# Varying a minibinder against the RimM PRC barrel

The target was a ribosome maturation factor RimM PRC barrel domain-containing protein from unclassified Elusimicrobiota, possibly a single domain of it. All structures and binding outcomes here were computed, not measured.

Target sequence: MWKVSELAGSRVETTDGMFLGLLTDVIPTGANDVFVVRDEDREVLIPALKTVVVEVSIQDKKIVVKPPPGLLEIYAGPPGSGNPR

Starting design: SERYLKFSEEYVSEKEAIRKLARLAEEAGFNFDEDKLVHVKAPKGQHMYSFKDTVINEDGEPEERILNVTVFKNPKTGLLKIVNAMLVTADDVL

Folding the sequences together gives this model.
């Protein structure tokens, strides 16, 4: 278990080592929380689920995720078309 | 325990996207209610929909289940594409 204040500013990367950005916010939904991860103009929403978030290190300020299918395609889309590049 | 649901990948209106969500939810055993659908919007076009329901599991006990759907909104057309649909239980929540 973790508190939002302990995670803020954590580096978020994929299990393959791809840097996604920093955790800037955690949005509660009444079900699972949603991590807002930002790198410059890019933004990705990560559901806080055990099968998605595979490591949380408060001491290292690091979160490791296995992105759900299709999420990285949004993140890597054409430049200037919104969140995806 | 989670699993990914299958869906057709096409851009549709928001009304049709919600209709697809309802079909996915009902096929997964939820009693879908659009008024309980939680919409999470990122400023850069990524959307998530979350729907929670309590169902009776195979042991006859109430179990909380969640349908979590990632949606991309094309900024030029406003049309939506379902990118991912996950069925999860409370045990899967971090």
């Amino acid at each position: 278990m973790w508190k939002v204040s302990e995670l803020a500013g954590s580096r978020v990367e994929t299990t393959d080592g791809m840097f996604l950005g920093l955790l800037t916010d955690v949005i509660p939904t009444g079900a699972n929380d949603v991590f807002v991860v930002r790198d410059e103009d890019r933004e990705v929403l990560i559901p806080a689920l055990k099968t998605v978030v595979v490591e949380v290190s408060i001491q290292d300020k690091k979160i490791v995720v296995k992105p759900p299918p299709g999420l990285l395609e949004i993140y890597a889309g054409p430049p200037g078309s919104g969140n995806p590049r | 325990s989670e699993r990914y649901l299958k869906f057709s990948e096409e851009y549709v209106s928001e009304k049709e996207a919600i209709r697809k969500l309802a079909r996915l939810a009902e096929e997964a055993g939820f009693n879908f209610d659009e008024d309980k659908l939680v919409h999470v919007k990122a400023p850069k076009g990524q959307h998530m929909y979350s729907f929670k329901d309590t169902v009776i599991n195979e042991d006859g006990e109430p179990e909380e289940r969640i349908l979590n759907v990632t949606v991309f909104k094309n900024p030029k057309t406003g049309l939506l594409k379902i990118v991912n649909a996950m069925l999860v239980t409370a045990d899967d929540v971090l």

The 94-residue binder laid four strands against the target. Binder Val38, Val40 and Met48 covered a patch including target Ile27, Thr29, Val34 and Leu45, while binder Phe72 and Val83 met target Ile74 on a helix. The binder's tail ran alongside the target loop containing Ala48 and Lys50.

Each mutant was compared with the template, the best design up to that point. Swaps always refer to the binder.

## 1. Q46F and V88I

Binder Gln46 touched target Val44 and hydrogen-bonded to the Leu45 backbone; binder Val88 rested on target Leu49. The swaps were predicted to destabilize the complex and were dropped. Ile88 kept its partner, but Phe46 moved to target Tyr75 and the binder shifted. A phenyl ring cannot replace the amide's hydrogen bond, which may have mattered.

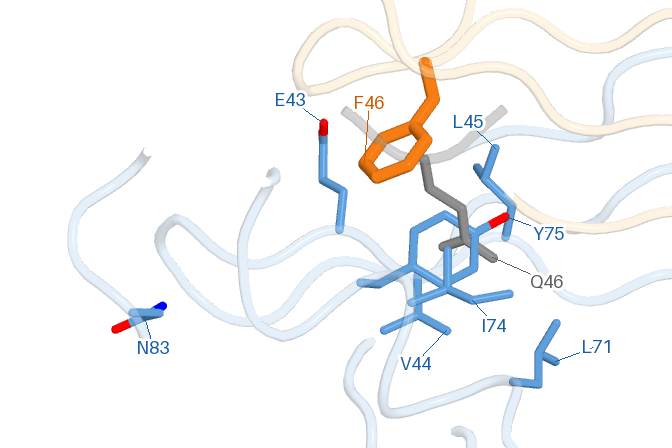
Q46F near target Val44, Leu45 and Tyr75, with the old side chain gray, the new one orange and target residues blue. Here and below, any dashes link polar atoms that lie close in one sampled model; the description keeps to bonds found in a majority of the models.

## 2. Y4I and K44S

Binder Tyr4 lay against target Pro69, and binder Lys44 against target Glu43. Expected affinity hardly changed, so the template stayed. Both replacements kept those partners, suggesting tolerant positions, and Ser44 added a hydrogen bond to the target's Glu43 backbone.

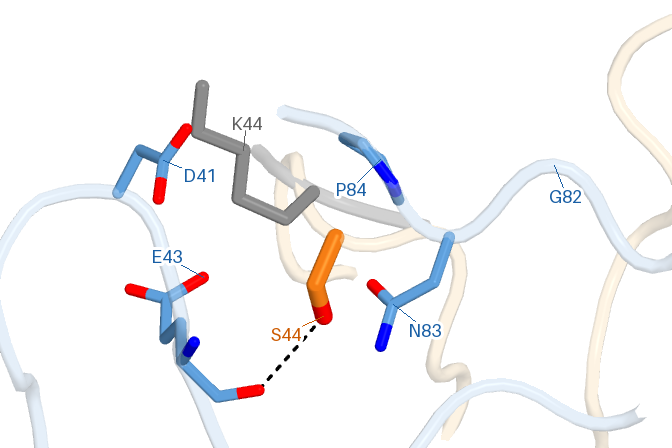
K44S beside target Asp41 and Glu43.

## 3. K52Q and I66Q

Both original residues touched target Ala31, and Lys52 also hydrogen-bonded to the target's Gly30 backbone. The complex was predicted to be about as stable, and the template was kept. Gln52 lost that bond, while Gln66 bonded to target Thr29, Asn32 and the Ala31 backbone, perhaps an even trade.

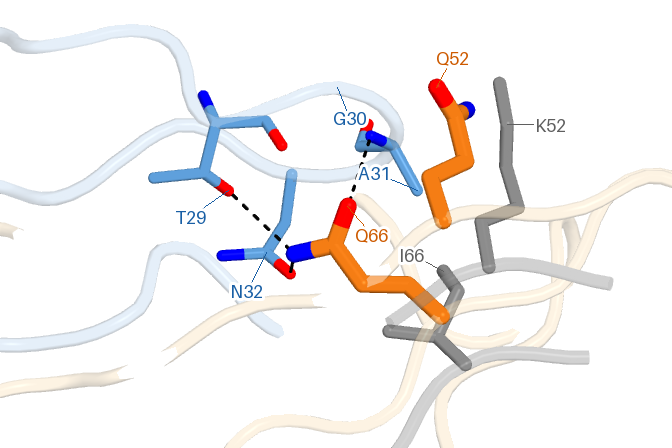
K52Q and I66Q along target Thr29 to Asn32.

## 4. N84T and L94F

Binder Asn84 grazed target Pro68 and Pro69, and binder Leu94 nestled among target Trp2, Ala48, Leu49 and Val53. With little change in expected affinity, neither swap was adopted. Thr84 settled against both prolines, and Phe94 also reached target Lys50 and Val56. This largely nonpolar site apparently had room for a ring.

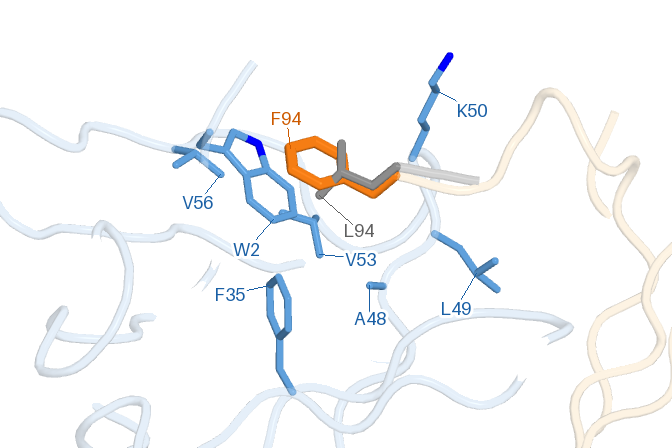
L94F among target Trp2, Leu49, Val53 and Val56.

## 5. N84H and L94M

The same residues were replaced: Asn84 by the target prolines, and Leu94 by target Trp2. This pair was expected to reduce affinity and was discarded. His84 touched only target Pro68, and Met94 lost target Trp2. Flexible methionine may have filled the site less well than leucine or phenylalanine.

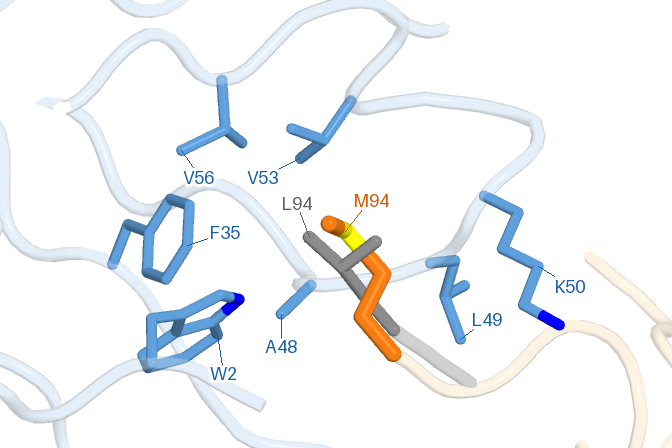
L94M among target Trp2, Ala48, Leu49 and Val53.

## 6. E2P and F30L

Binder Glu2 touched target Thr51, whereas binder Phe30 had no lasting target contact. Predicted to stabilize the complex, this mutant became the template. Pro2 kept the same partner and Leu30 stayed off the interface, but binder Ala42, Ser50 and Thr70 gained contacts with target Val36, Thr29 and Leu71, respectively. Either swap might have subtly adjusted the binder's fit.

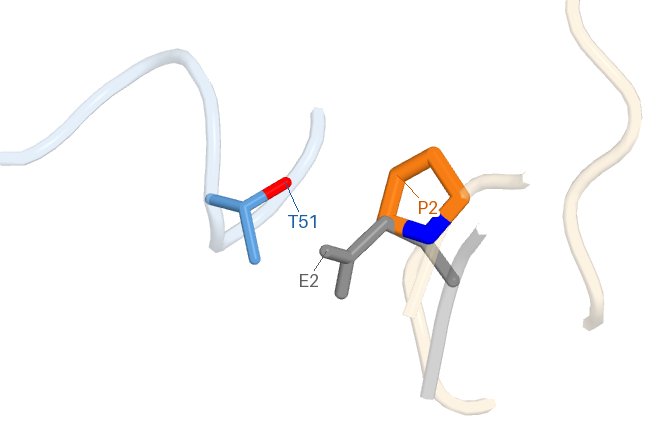
E2P beside target Thr51.

## 7. V40M and T70Q

Binder Val40 sat on target Ile27 and Val34, and binder Thr70 on target Leu71. The mutant was set aside because it was expected to reduce affinity. Gln70 traded its packing for a hydrogen bond to the target's Leu45 backbone. Met40 extended to target Thr29, possibly displacing binder Val38 and Ser50, which both lost that contact.

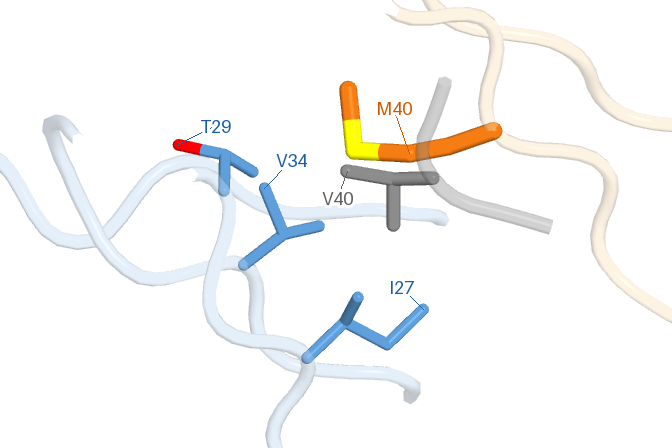
V40M with target Ile27, Thr29 and Val34.

## 8. A42H and K44R

Binder Ala42 touched target Val36 and Leu45; binder Lys44 lay by target Arg38 and Glu43. These swaps were predicted to destabilize the complex and were not kept. His42 hydrogen-bonded to target Glu43 but left Leu45, and Arg44 remained near the like-charged target Arg38. Binder Met48 lost target Val34, hinting that the added bulk disturbed nearby packing.

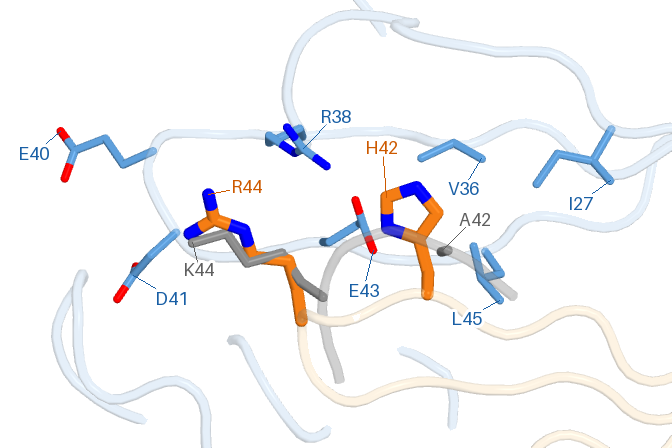
A42H and K44R near target Val36, Arg38 and Glu43.

## 9. P2Q and V93I

Binder Pro2 contacted target Thr51, and binder Val93 target Asn32. Predicted affinity held roughly steady, leaving the template in place. Gln2 hydrogen-bonded to the threonine, and Ile93 also reached target Ala31. Proline itself therefore seemed dispensable at position 2.

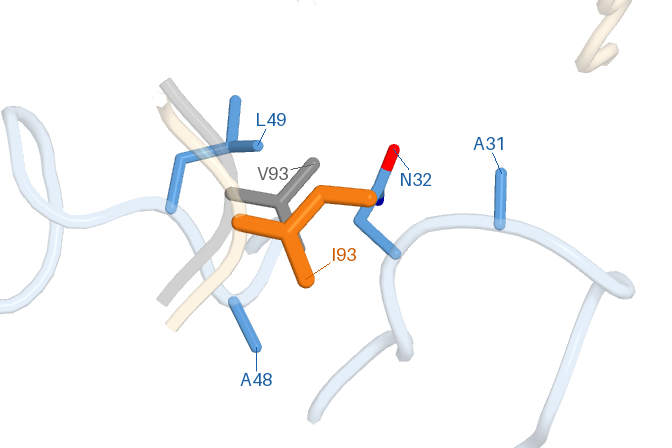
V93I near target Ala31 and Asn32.

## 10. K81E and V83R

Binder Val83 leaned on target Ile74, which binder Lys81 only brushed. The pair was expected to reduce affinity and went no further. Arg83 kept the packing and hydrogen-bonded to the target's Gly70 backbone, while Glu81 found no stable partner. A negative charge near target Glu73 may have been unfavorable.

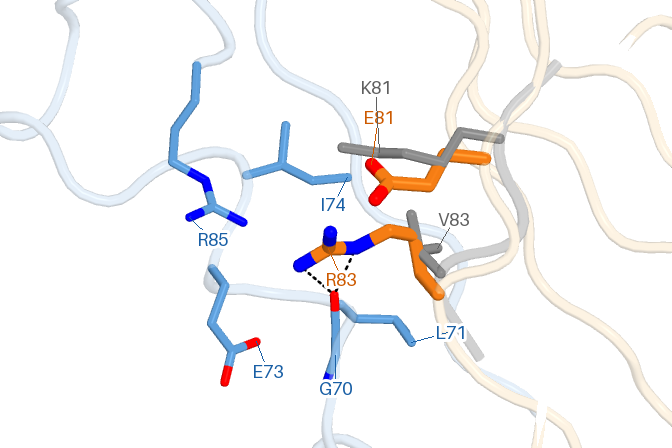
K81E and V83R near target Gly70, Glu73 and Ile74.

## 11. V38L and L94K

Binder Val38 touched target Thr29, and binder Leu94 occupied the site by target Trp2. The prediction was a destabilized complex, so the template stood. Leu38 kept its partner, though neighboring packing was lost. Lys94 hydrogen-bonded to the target's Val53 backbone, which may not have repaid the cost of putting a charge in nonpolar surroundings.

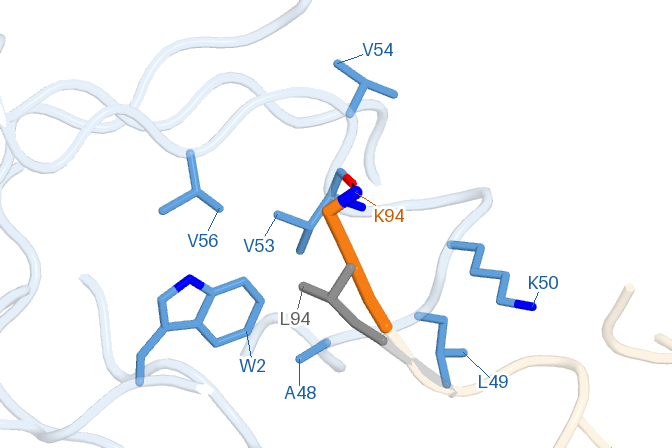
L94K among target Trp2, Leu49 and Val53.

## 12. G45Y and N68Y

Binder Gly45 scarcely reached target Glu43, and binder Asn68 hydrogen-bonded to target Asn32. The tyrosines were predicted to destabilize the complex greatly and were rejected. Tyr68 kept a bond to that partner and added target Leu49; Tyr45 made only glancing contacts. Binder Ala42, Lys44 and Ser50 each lost packing, suggesting that one or both rings fitted poorly.

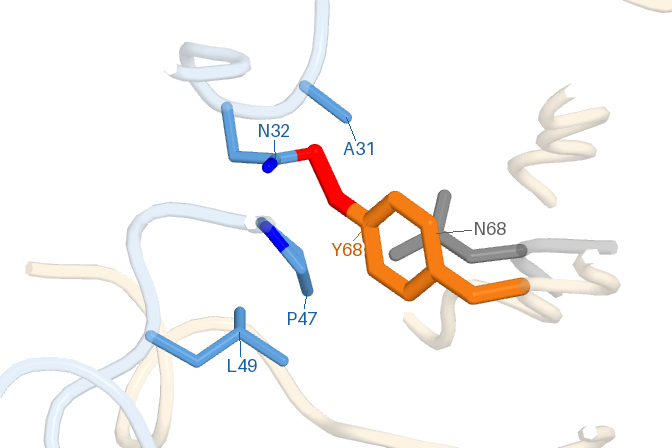
N68Y near target Asn32 and Leu49.

## 13. Q46V and L94Y

Binder Gln46 hydrogen-bonded to the backbones of target Leu45 and Leu71, while binder Leu94 lay against target Trp2 and its neighbors. This mutant was expected to reduce affinity sharply and was dropped. Val46 touched target Ile74 and Tyr75 but made neither bond, a plausible cause. Tyr94 kept its contacts and bonded to the target's Val53 backbone, though it may have shared in the loss.

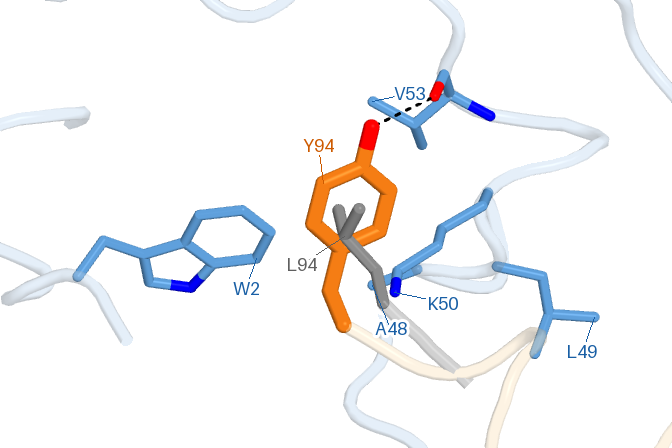
L94Y among target Trp2, Ala48 and Val53.

## 14. A42G and D92Q

Binder Ala42 met target Val36 and Leu45, and binder Asp92 paired backbone to backbone with target Lys50. Predicted stability was essentially unchanged, and the template remained. Gly42 gave up most of its packing. Gln92 preserved the main-chain bond and added one to the target's Thr51 backbone, perhaps compensating.

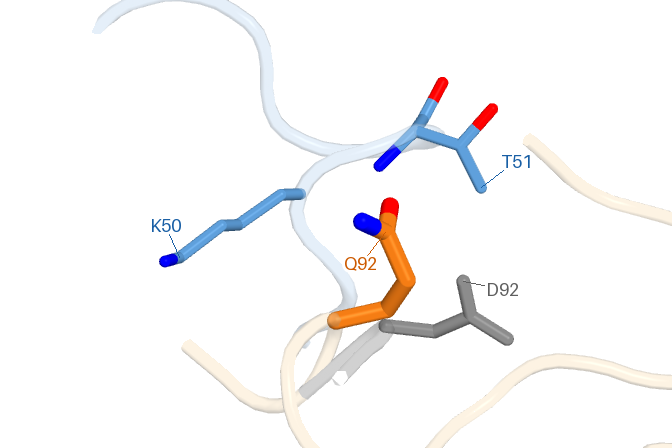
D92Q beside target Lys50 and Thr51.

## 15. V38T and F72K

Binder Val38 rested on target Thr29, and binder Phe72 on target Ile74 and Tyr75. Expected to reduce affinity, the swaps were left behind. Thr38 hydrogen-bonded to the target's Thr29 backbone, and binder Lys72 and Lys81 formed salt bridges with target Glu73. Such polar contacts compete with water and may not have replaced the lost nonpolar packing.

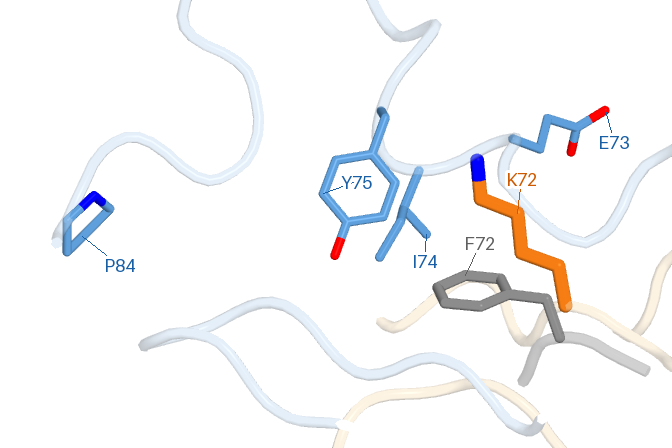
F72K near target Glu73, Ile74 and Tyr75.

## 16. P43N and Q46W

Binder Pro43 skimmed target Val36 and Glu43, while binder Gln46 bridged target Leu45 and Leu71. Together the swaps were predicted to destabilize the complex, and neither was retained. Both new residues hydrogen-bonded to target Glu43, and Trp46 also lay against target Leu45 and Ile74. Losing glutamine's bonds was again a likely cost.

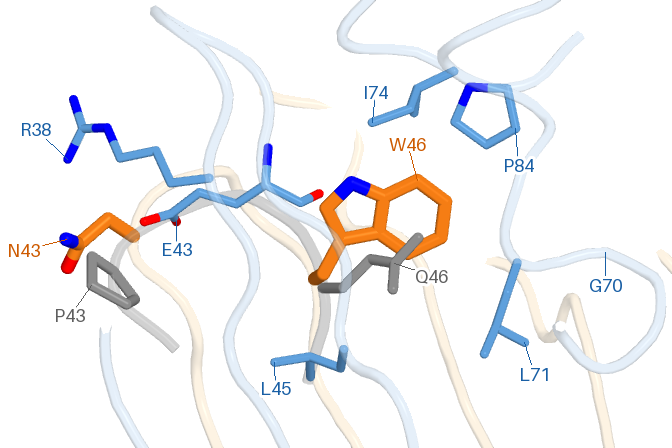
P43N and Q46W near target Glu43, Leu45 and Ile74.

## 17. S50I and F72L

Binder Ser50 touched target Thr29, and binder Phe72 covered target Ile74 and Tyr75. This mutant was expected to enhance affinity and became the template. Ile50 stayed on the threonine, while Leu72 lay against target Glu73, which formed a salt bridge with binder Lys81. That bridge had also appeared in poorer mutants. Isoleucine's preference for strands or leucine's fit may have helped, but the contacts did not settle it.

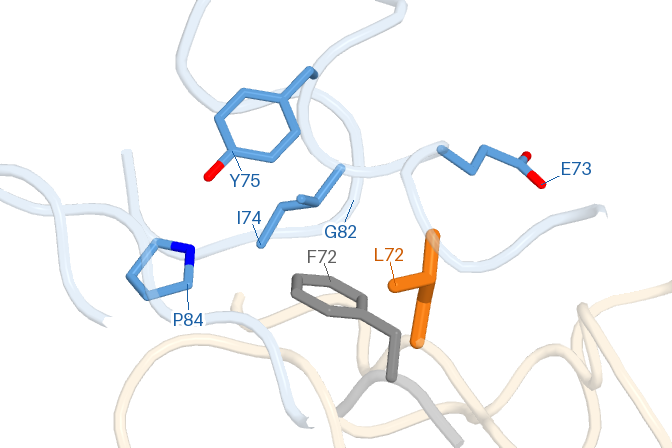
F72L near target Glu73, Ile74 and Tyr75.

## The resulting design and what the target wants

The best design carried E2P, F30L, S50I and F72L, which together were predicted to stabilize the complex greatly relative to the start.

Final sequence: SPRYLKFSEEYVSEKEAIRKLARLAEEAGLNFDEDKLVHVKAPKGQHMYIFKDTVINEDGEPEERILNVTVLKNPKTGLLKIVNAMLVTADDVL

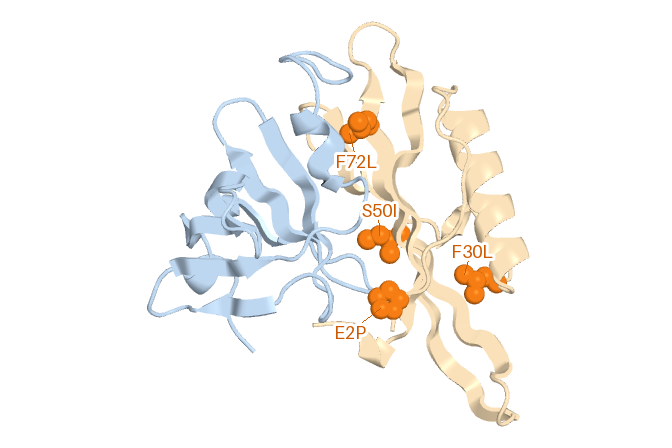
The whole complex, with the target pale blue, the binder pale orange and side chains that differ from the start as orange spheres.

Because swaps came in pairs, preferences at single positions remain inferences. The predictions favored glutamine at binder position 46, bonding to the backbones of target Leu45 and Leu71; every mutant that replaced it fared worse. They also favored leucine or phenylalanine at 94 against target Trp2, Leu49 and Val53, with the tail's backbone bonded to target Ala48 and Lys50.

Across the binder's strands, the preferred pattern was modest nonpolar side chains: valine at 38 and 40 and isoleucine at 50 over target Ile27, Thr29 and Val34, and leucine at 72 by the helix. Binder Asn68 and Lys81 supplied polar partners for target Asn32 and Glu73, while binder positions 4, 52, 66, 92 and 93 tolerated the swaps tried.

The predictions argued against added bulk at binder positions 40, 42, 45 and 68, lysine at 72, methionine, lysine or tyrosine at 94, and glutamate at 81 combined with arginine at 83. Extra hydrogen bonds and salt bridges were no guarantee of better predicted affinity, especially when existing packing was lost.